The starting design is a 74-residue minibinder set against a bacterial DUF4325 domain-containing protein, which it meets with its fourth strand, its helix and the loop between them.

Target: MFNKTGNHMNISIAKEFSDVPSGRYYADGEWTGEKFRTEYLAPKLKKADRQHPVIVNINDTEGYGSSFLEEAFGGLVRKENFSQDELNKILKIEANDTYRIYKETILEYIAEAK

Starting design: MKLIFEYRYEKGEDPAILYLYLEVDERGFAKYAVIVLEDKNGNREVVLLPKPDDRADAEDIFERYIKMYIRDRQ

Predicted complex (target, then binder):
Amino acid sequence: MFNKTGNHMNISIAKEFSDVPSGRYYADGEWTGEKFRTEYLAPKLKKADRQHPVIVNINDTEGYGSSFLEEAFGGLVRKENFSQDELNKILKIEANDTYRIYKETILEYIAEAK
Amino acid sequence: MKLIFEYRYEKGEDPAILYLYLEVDERGFAKYAVIVLEDKNGNREVVLLPKPDDRADAEDIFERYIKMYIRDRQ
């Protein structure tokens, strides 16, 4: 094995971004949905495919506001120009039972984004 | 903590009540919403501690939780 890290196609929000993500746009604070999408999520998705999807673990945070989730994930369609069909193949959301409500919210935001 | 909304699930054999409470921090700002489930026997449990953007977002999260709750049972 060479210089590959174990998290190239995986992102743990709590471990690699923030355990208290909040806010929509960069101007709203430090760990916002726009920042997560722009600096972490979209760059990995541009390198992903069906065999090597990006897996986002959303557990272990102190929860999420809707603005963070919509900007981070709905923004993939609205601002990064991914299609919903494409995201269904290359983006996977890992959530335990407690966080399932957030996974469902993310998937709905992606489906409803225009 | 203050009760904001309740939703009564009365379909099927297991009626329940979902409650949305708003938890205020020491500065007076909404810090958490608390979603509580009360079963038909009166037993209560906290089922979610969301971190909403504001009160309106707490209400939106509650509505999403209700939809998920209903769907899981039908």
């Amino acid at each position: 094995m060479f210089n590959k890290t174990g998290n190239h196609m995986n992102i743990s929000i709590a471990k690699e971004f923030s355990d208290v993500p909040s806010g929509r746009y960069y101007a709203d604070g430090e760990w916002t949905g726009e920042k997560f999408r722009t600096e972490y999520l979209a760059p990995k998705l541009k390198k992903a495919d069906r065999q090597h999807p990006v897996i986002v673990n959303i557990n272990d945070t102190e929860g999420y506001g809707s603005s963070f989730l919509e900007e981070a994930f709905g923004g993939l369609v609205r601002k990064e120009n991914f299609s919903q069909d494409e995201l269904n193949k290359i983006l996977k959301i890992e959530a335990n039972d407690t966080y399932r409500i957030y996974k469902e919210t993310i998937l709905e935001y992606i489906a409803e984004a225009k | 903590m203050k009760l904001i909304f309740e939703y009564r699930y009365e379909k099927g054999e297991d009626p329940a009540i979902l409650y949305l409470y708003l938890e205020v921090d020491e500065r007076g700002f909404a810090k958490y919403a608390v979603i509580v489930l009360e079963d038909k026997n009166g037993n209560r449990e906290v089922v979610l501690l969301p971190k909403p953007d504001d009160r309106a977002d707490a209400e939106d999260i509650f509505e999403r939780y209700i939809k998920m709750y209903i769907r899981d049972r039908q």

On the binder's strand, L48 rests against target I101. In its loop, K51 forms a backbone hydrogen bond with target G65, while D53 joins D57 of the helix in hydrogen bonding to the target's S66 and S67 pair. Farther along the helix, M68 lies against target R100, I101 and E104, and R64, R71 and D72 form salt bridges with target E108, E104 and R100, respectively.

All structures and outcomes here are computed, and none has been confirmed by experiment. Each mutant is made from and compared with the working design, the best sequence up to that point.

## Mutant 1: A56→E

A56→E, in the binder's helix, is predicted to be harmless but no help. Neither alanine nor glutamate keeps a steady contact with the target, so the added charge appears to have no partner. A56 stays.

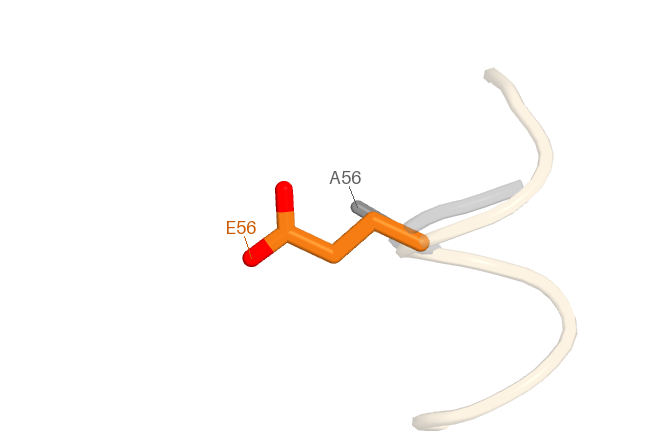
A56→E, with the old side chain gray and the new one orange; target residues, blue in the close-ups, are too distant to appear here. Only one of the repeated predictions is pictured each time, with dashes for its possible hydrogen bonds; some don't hold up in repeat predictions, and the text doesn't count them.

## Mutant 2: D72→A

D72→A, near the end of the helix, is predicted to be very harmful. Alanine cannot replace the aspartate's salt bridge with target R100, and the mutant cannot be placed on the target with confidence. This suggests that the charge pair is an anchor, and D72 is retained.

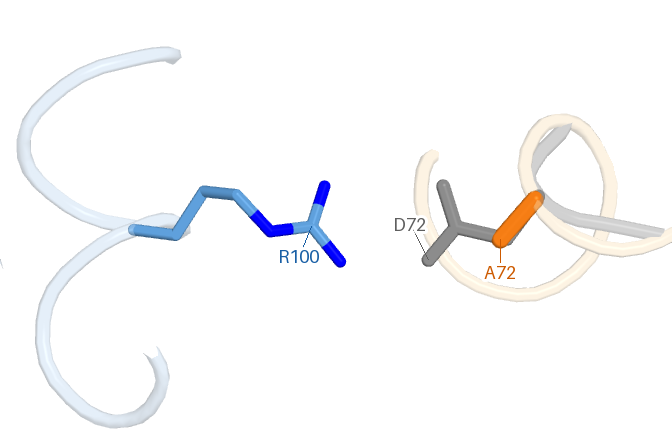
D72→A beside target R100, with the mutant laid onto the earlier design's pose.

## Mutant 3: L49→K

L49→K, on the fourth strand, is predicted to boost binding. Leucine only grazes target Y102, whereas lysine also brushes target E62 and G63. A positive charge near that glutamate may be favorable, though such light contacts leave the reason uncertain. K49 enters the working design.

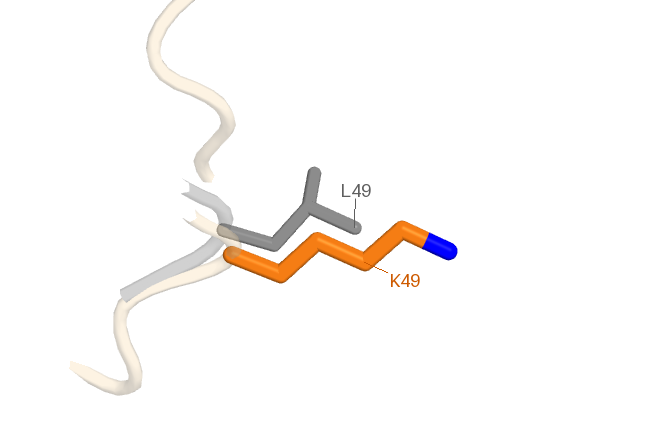
L49→K, with no target residue near enough to be drawn.

## Mutant 4: R71→G

R71→G, in the helix, leaves the ranking about the same. The arginine forms a salt bridge with target E104 but also sits near the positive charge of target R100. Glycine gives up both the attraction and the repulsion, which may roughly cancel. The working design keeps R71.

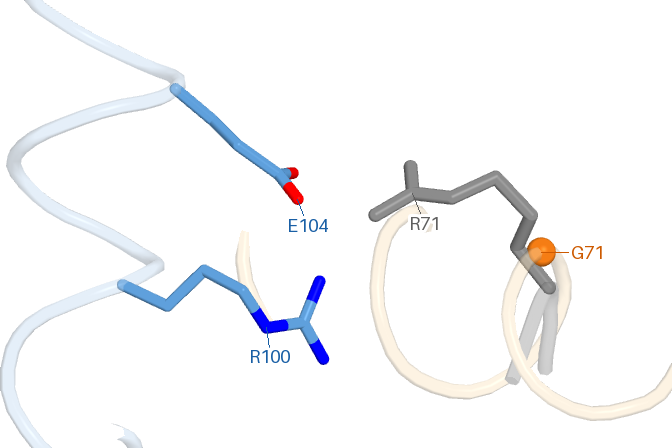
R71→G with target R100 and E104.

## Mutant 5: R64→F

R64→F, midway along the helix, is predicted to destabilize the complex greatly. Arginine lies against target T105 and pairs with target E108; phenylalanine touches target I101 and E104 instead. Binder D57 also loses its packing against target S66, as does binder M68 against target E104. The ring seems a poor exchange for the salt bridge, and R64 stays.

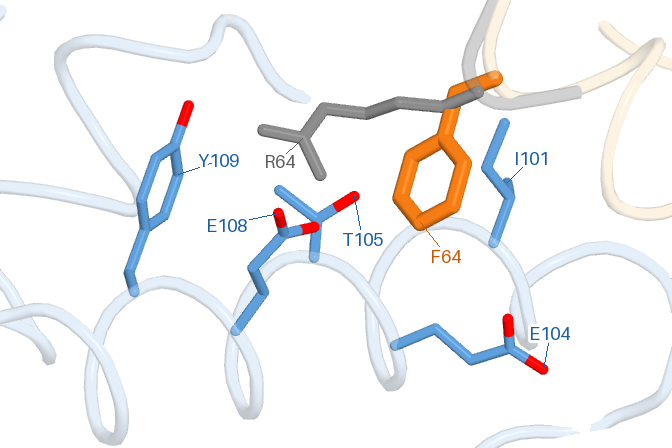
R64→F among target I101, E104, T105, E108 and Y109.

## Mutant 6: M68→W

M68→W, one helical turn farther on, ranks far worse. Flexible methionine fits against target R100, I101 and E104, while tryptophan keeps only the R100 contact. Its large, rigid ring probably cannot follow the surface of the target's helix as closely. M68 is kept.

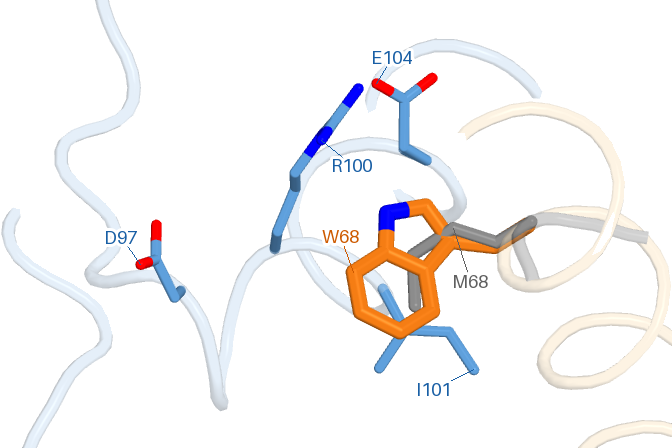
M68→W with target D97, R100, I101 and E104.

## Mutant 7: L48→V/D53→N

L48→V/D53→N, in the strand and loop, is predicted to diminish binding sharply. The shorter valine only skims target I101 and Y102, where leucine nestles. Asparagine still hydrogen bonds to the side chain of target S67 but loses the bond to its backbone and the contact with target G65. Binder K51 and D57 also lose their bonds to the backbone of target G65 and S66. Either substitution could be responsible, and neither is kept.

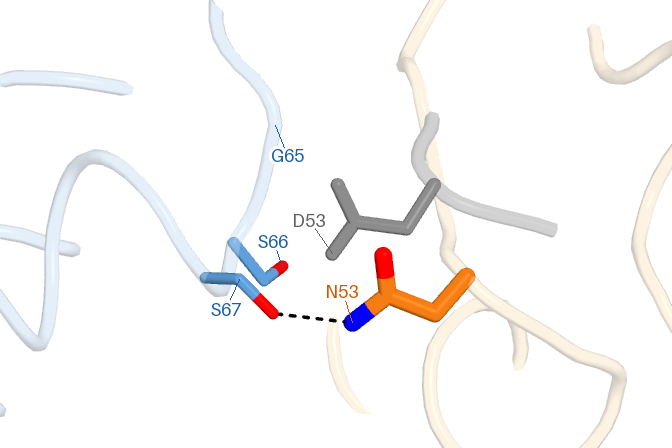
D53→N with target G65, S66 and S67.

## Mutant 8: K49→E/R64→Q

K49→E/R64→Q, in the strand and helix, ranks far worse. No reliable placement emerges, so the explanation rests on the old contacts. Glutamate would bring a negative charge near target E62, and neutral glutamine cannot form a salt bridge with target E108. This mutant cannot separate the two effects, and it is set aside.

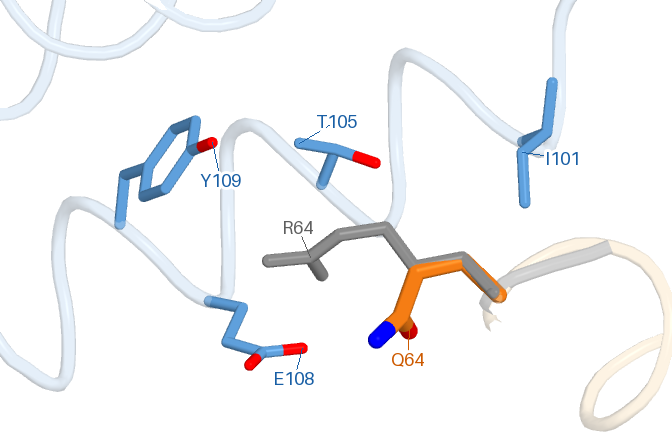
R64→Q near target I101, T105, E108 and Y109, with the mutant laid onto the earlier design's pose.

## Mutant 9: R64→Q

R64→Q alone is predicted to be very harmful. Glutamine settles against target I101, giving up arginine's contact with target T105 and its salt bridge with target E108. A long polar side chain apparently does not suffice without the charge. This substitution could explain the previous result, though that does not show K49→E to be harmless. R64 remains.

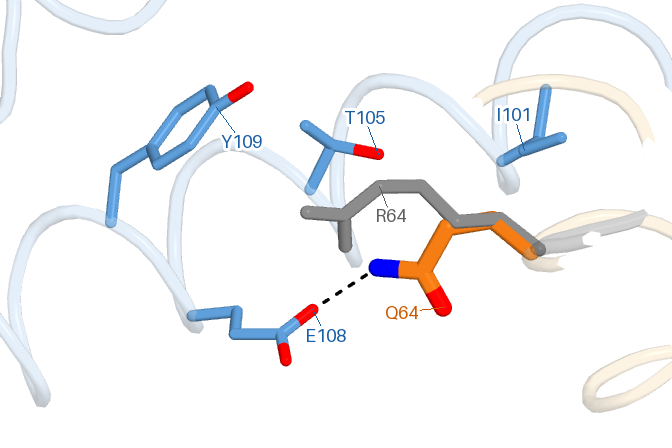
R64→Q with target I101, T105, E108 and Y109.

## Mutant 10: Y65→I/D72→A

Y65→I/D72→A, both in the helix, is predicted to destabilize the complex severely. Isoleucine preserves tyrosine's contact with target I101, but alanine loses the salt bridge with target R100. Since D72→A alone ranks far worse in the starting design, it is the likelier cause, and the effect of Y65→I stays unresolved. Both are dropped.

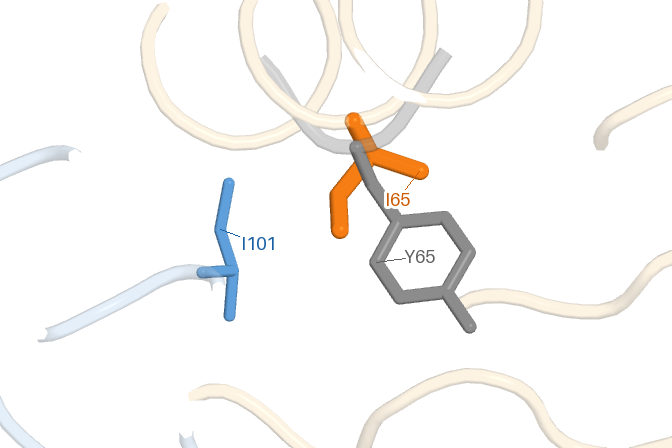
Y65→I next to target I101.

## Mutant 11: R71→L

R71→L is predicted to diminish binding. Leucine makes no lasting contact with the target, so the salt bridge with target E104 disappears, but glycine loses that too at no apparent cost. The difference may lie in a shift of the helix: here binder Y69 gains hydrogen bonds to the backbone of target D97 and T98, while binder D72 loses its salt bridge with target R100. R71 stays.

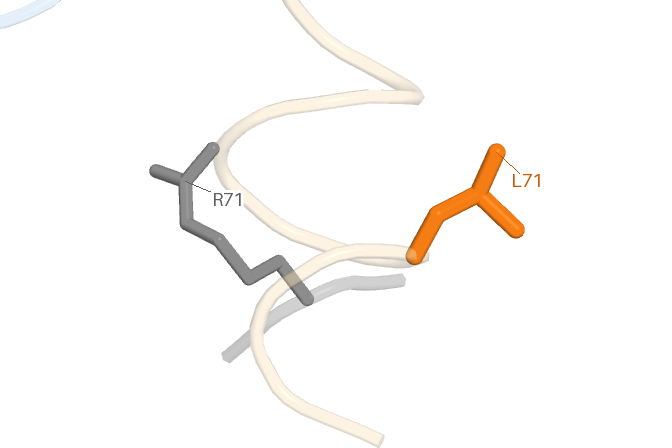
R71→L, with the old binder laid onto the new pose and no target residue close enough to be drawn.

## Mutant 12: Y32→R/P50→F

Y32→R/P50→F, on the third and fourth strands, is predicted to be helpful. Position 32 has no steady target contact before or after. At position 50, proline's faint touch on target Y102 gives way to phenylalanine lying against target G63, which binder K51 now leaves. Binder D53 also gains packing against target S67. The contacts point toward position 50, but the substitutions are not tested separately. Both join the working design.

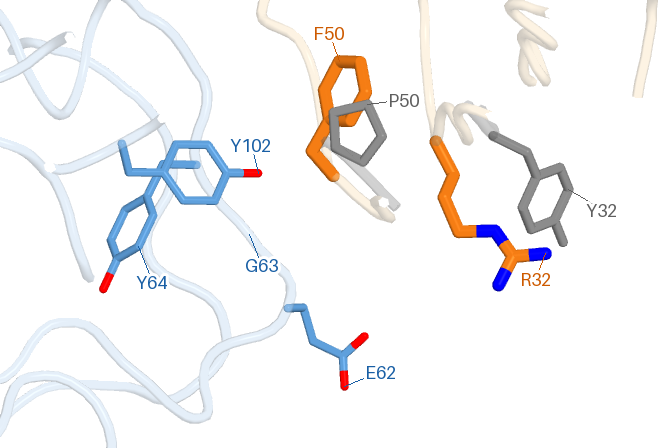
Y32→R/P50→F with target E62, G63, Y64 and Y102.

## Mutant 13: D53→T

D53→T, in the loop, ranks worse. Aspartate sits against target G65 and S67, hydrogen bonding to both the backbone and side chain of that serine. Threonine bonds to the backbone of target G23 instead. Binder D57 takes over the bonds to target S67 but loses its bond to the backbone of target S66, suggesting that one aspartate cannot fully do the work of two. D53 is retained.

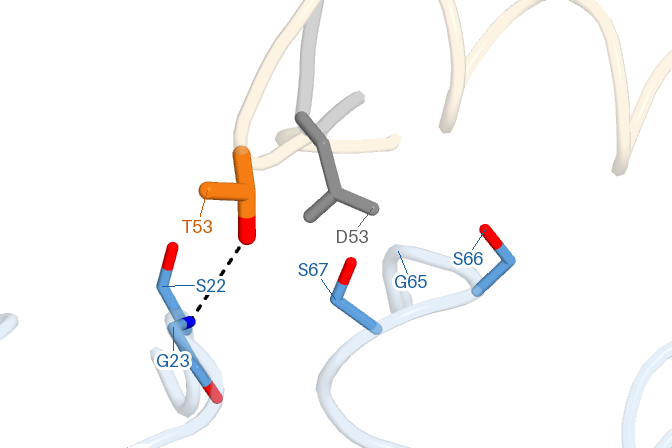
D53→T with target S22, G23, G65, S66 and S67.

## Mutant 14: R64→I

R64→I is predicted to diminish binding greatly. Isoleucine touches target I101 but offers no charge to target E108. Aromatic, polar and aliphatic replacements all lose this salt bridge and all rank far worse, which makes its loss the most plausible common cause. R64 stays.

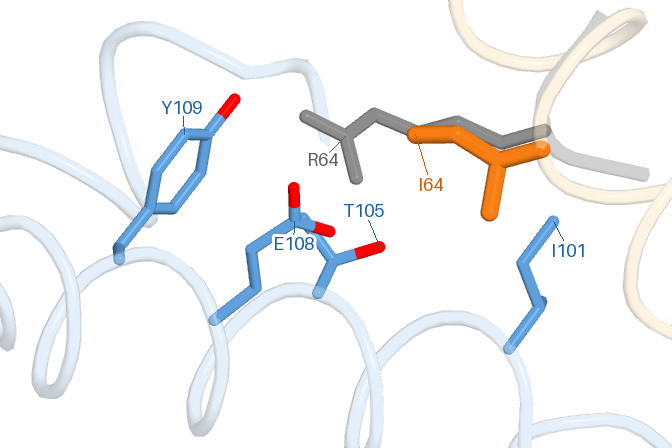
R64→I among target I101, T105, E108 and Y109.

## Mutant 15: F50→I

F50→I, on the fourth strand, is predicted to stabilize the complex. Phenylalanine rests on target G63, whereas isoleucine only brushes target E62, G63, Y64 and Y102. The gains appear next door: binder L48 reaches target Y99, and binder K49 lies against target E62 and makes a backbone hydrogen bond to target Y102. The smaller, β-branched residue, well suited to strands, may let its neighbors sit closer. I50 is carried forward.

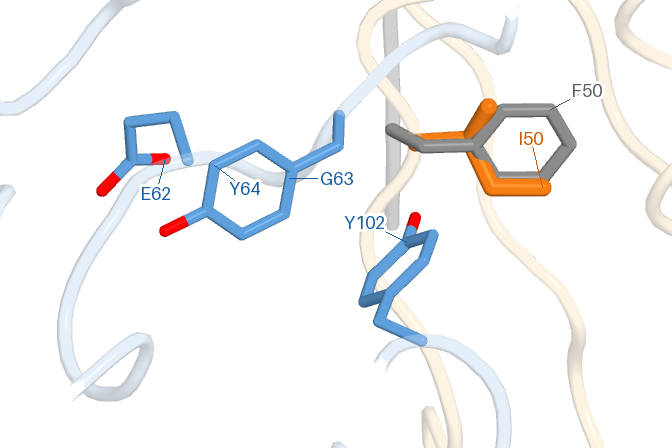
F50→I with target E62, G63, Y64 and Y102.

## Mutant 16: K51→I/I70→V

K51→I/I70→V, in the loop and helix, is predicted to be harmless, with no clear gain. Isoleucine at 51 trades lysine's contact with target S22 for target V20, P21, E62 and G63, while keeping the packing against target Y64 and the backbone hydrogen bonds with target Y64 and G65. Those bonds may matter more than the side chain. Neither residue at 70 holds a target contact, and the working design is unchanged.

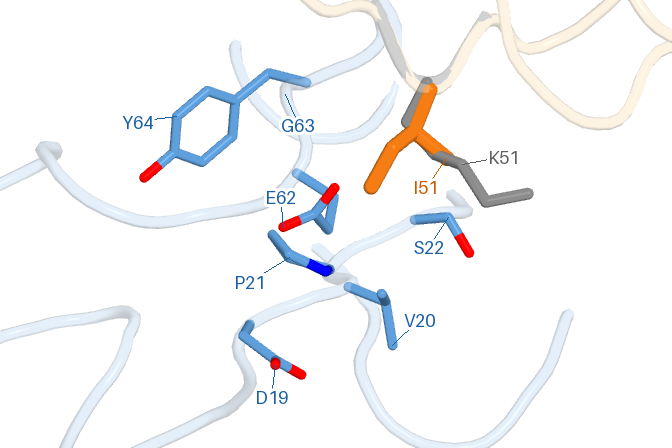
K51→I with target D19, V20, P21, S22, E62, G63 and Y64.

## What the predictions favor

The best design of the series is mutant 15, which carries Y32→R/L49→K/P50→I relative to the start. It ranks far better than the starting design, and its interface is predicted with confidence.

Final design: MKLIFEYRYEKGEDPAILYLYLEVDERGFAKRAVIVLEDKNGNREVVLKIKPDDRADAEDIFERYIKMYIRDRQ

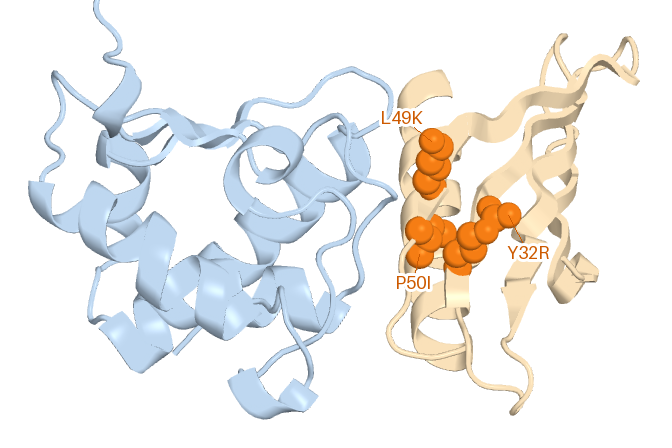
The whole final complex, with the target pale blue, the binder pale orange and the side chains that differ from the start as orange spheres.

Along the target's helix, the predictions favor two salt bridges flanking a nonpolar contact: binder R64 with target E108, binder D72 with target R100, and a flexible methionine at 68 between them. Binder M68, L48 and Y65 all gather around target I101. At target S66 and S67, the preferred arrangement is a pair of hydrogen-bonding aspartates, binder D53 and D57.

Along the target's loop from E62 to G65, the predictions favor lysine at binder position 49, which forms a salt bridge with target E62 in the final design, isoleucine over phenylalanine at 50, and backbone pairing at 51 with either lysine or isoleucine. Binder position 56 tolerates glutamate, and 71 tolerates glycine. The changes to avoid are removing the charge at 64 or 72, placing bulky tryptophan at 68 or leucine at 71, and disturbing the hydrogen bonds of the aspartate at 53.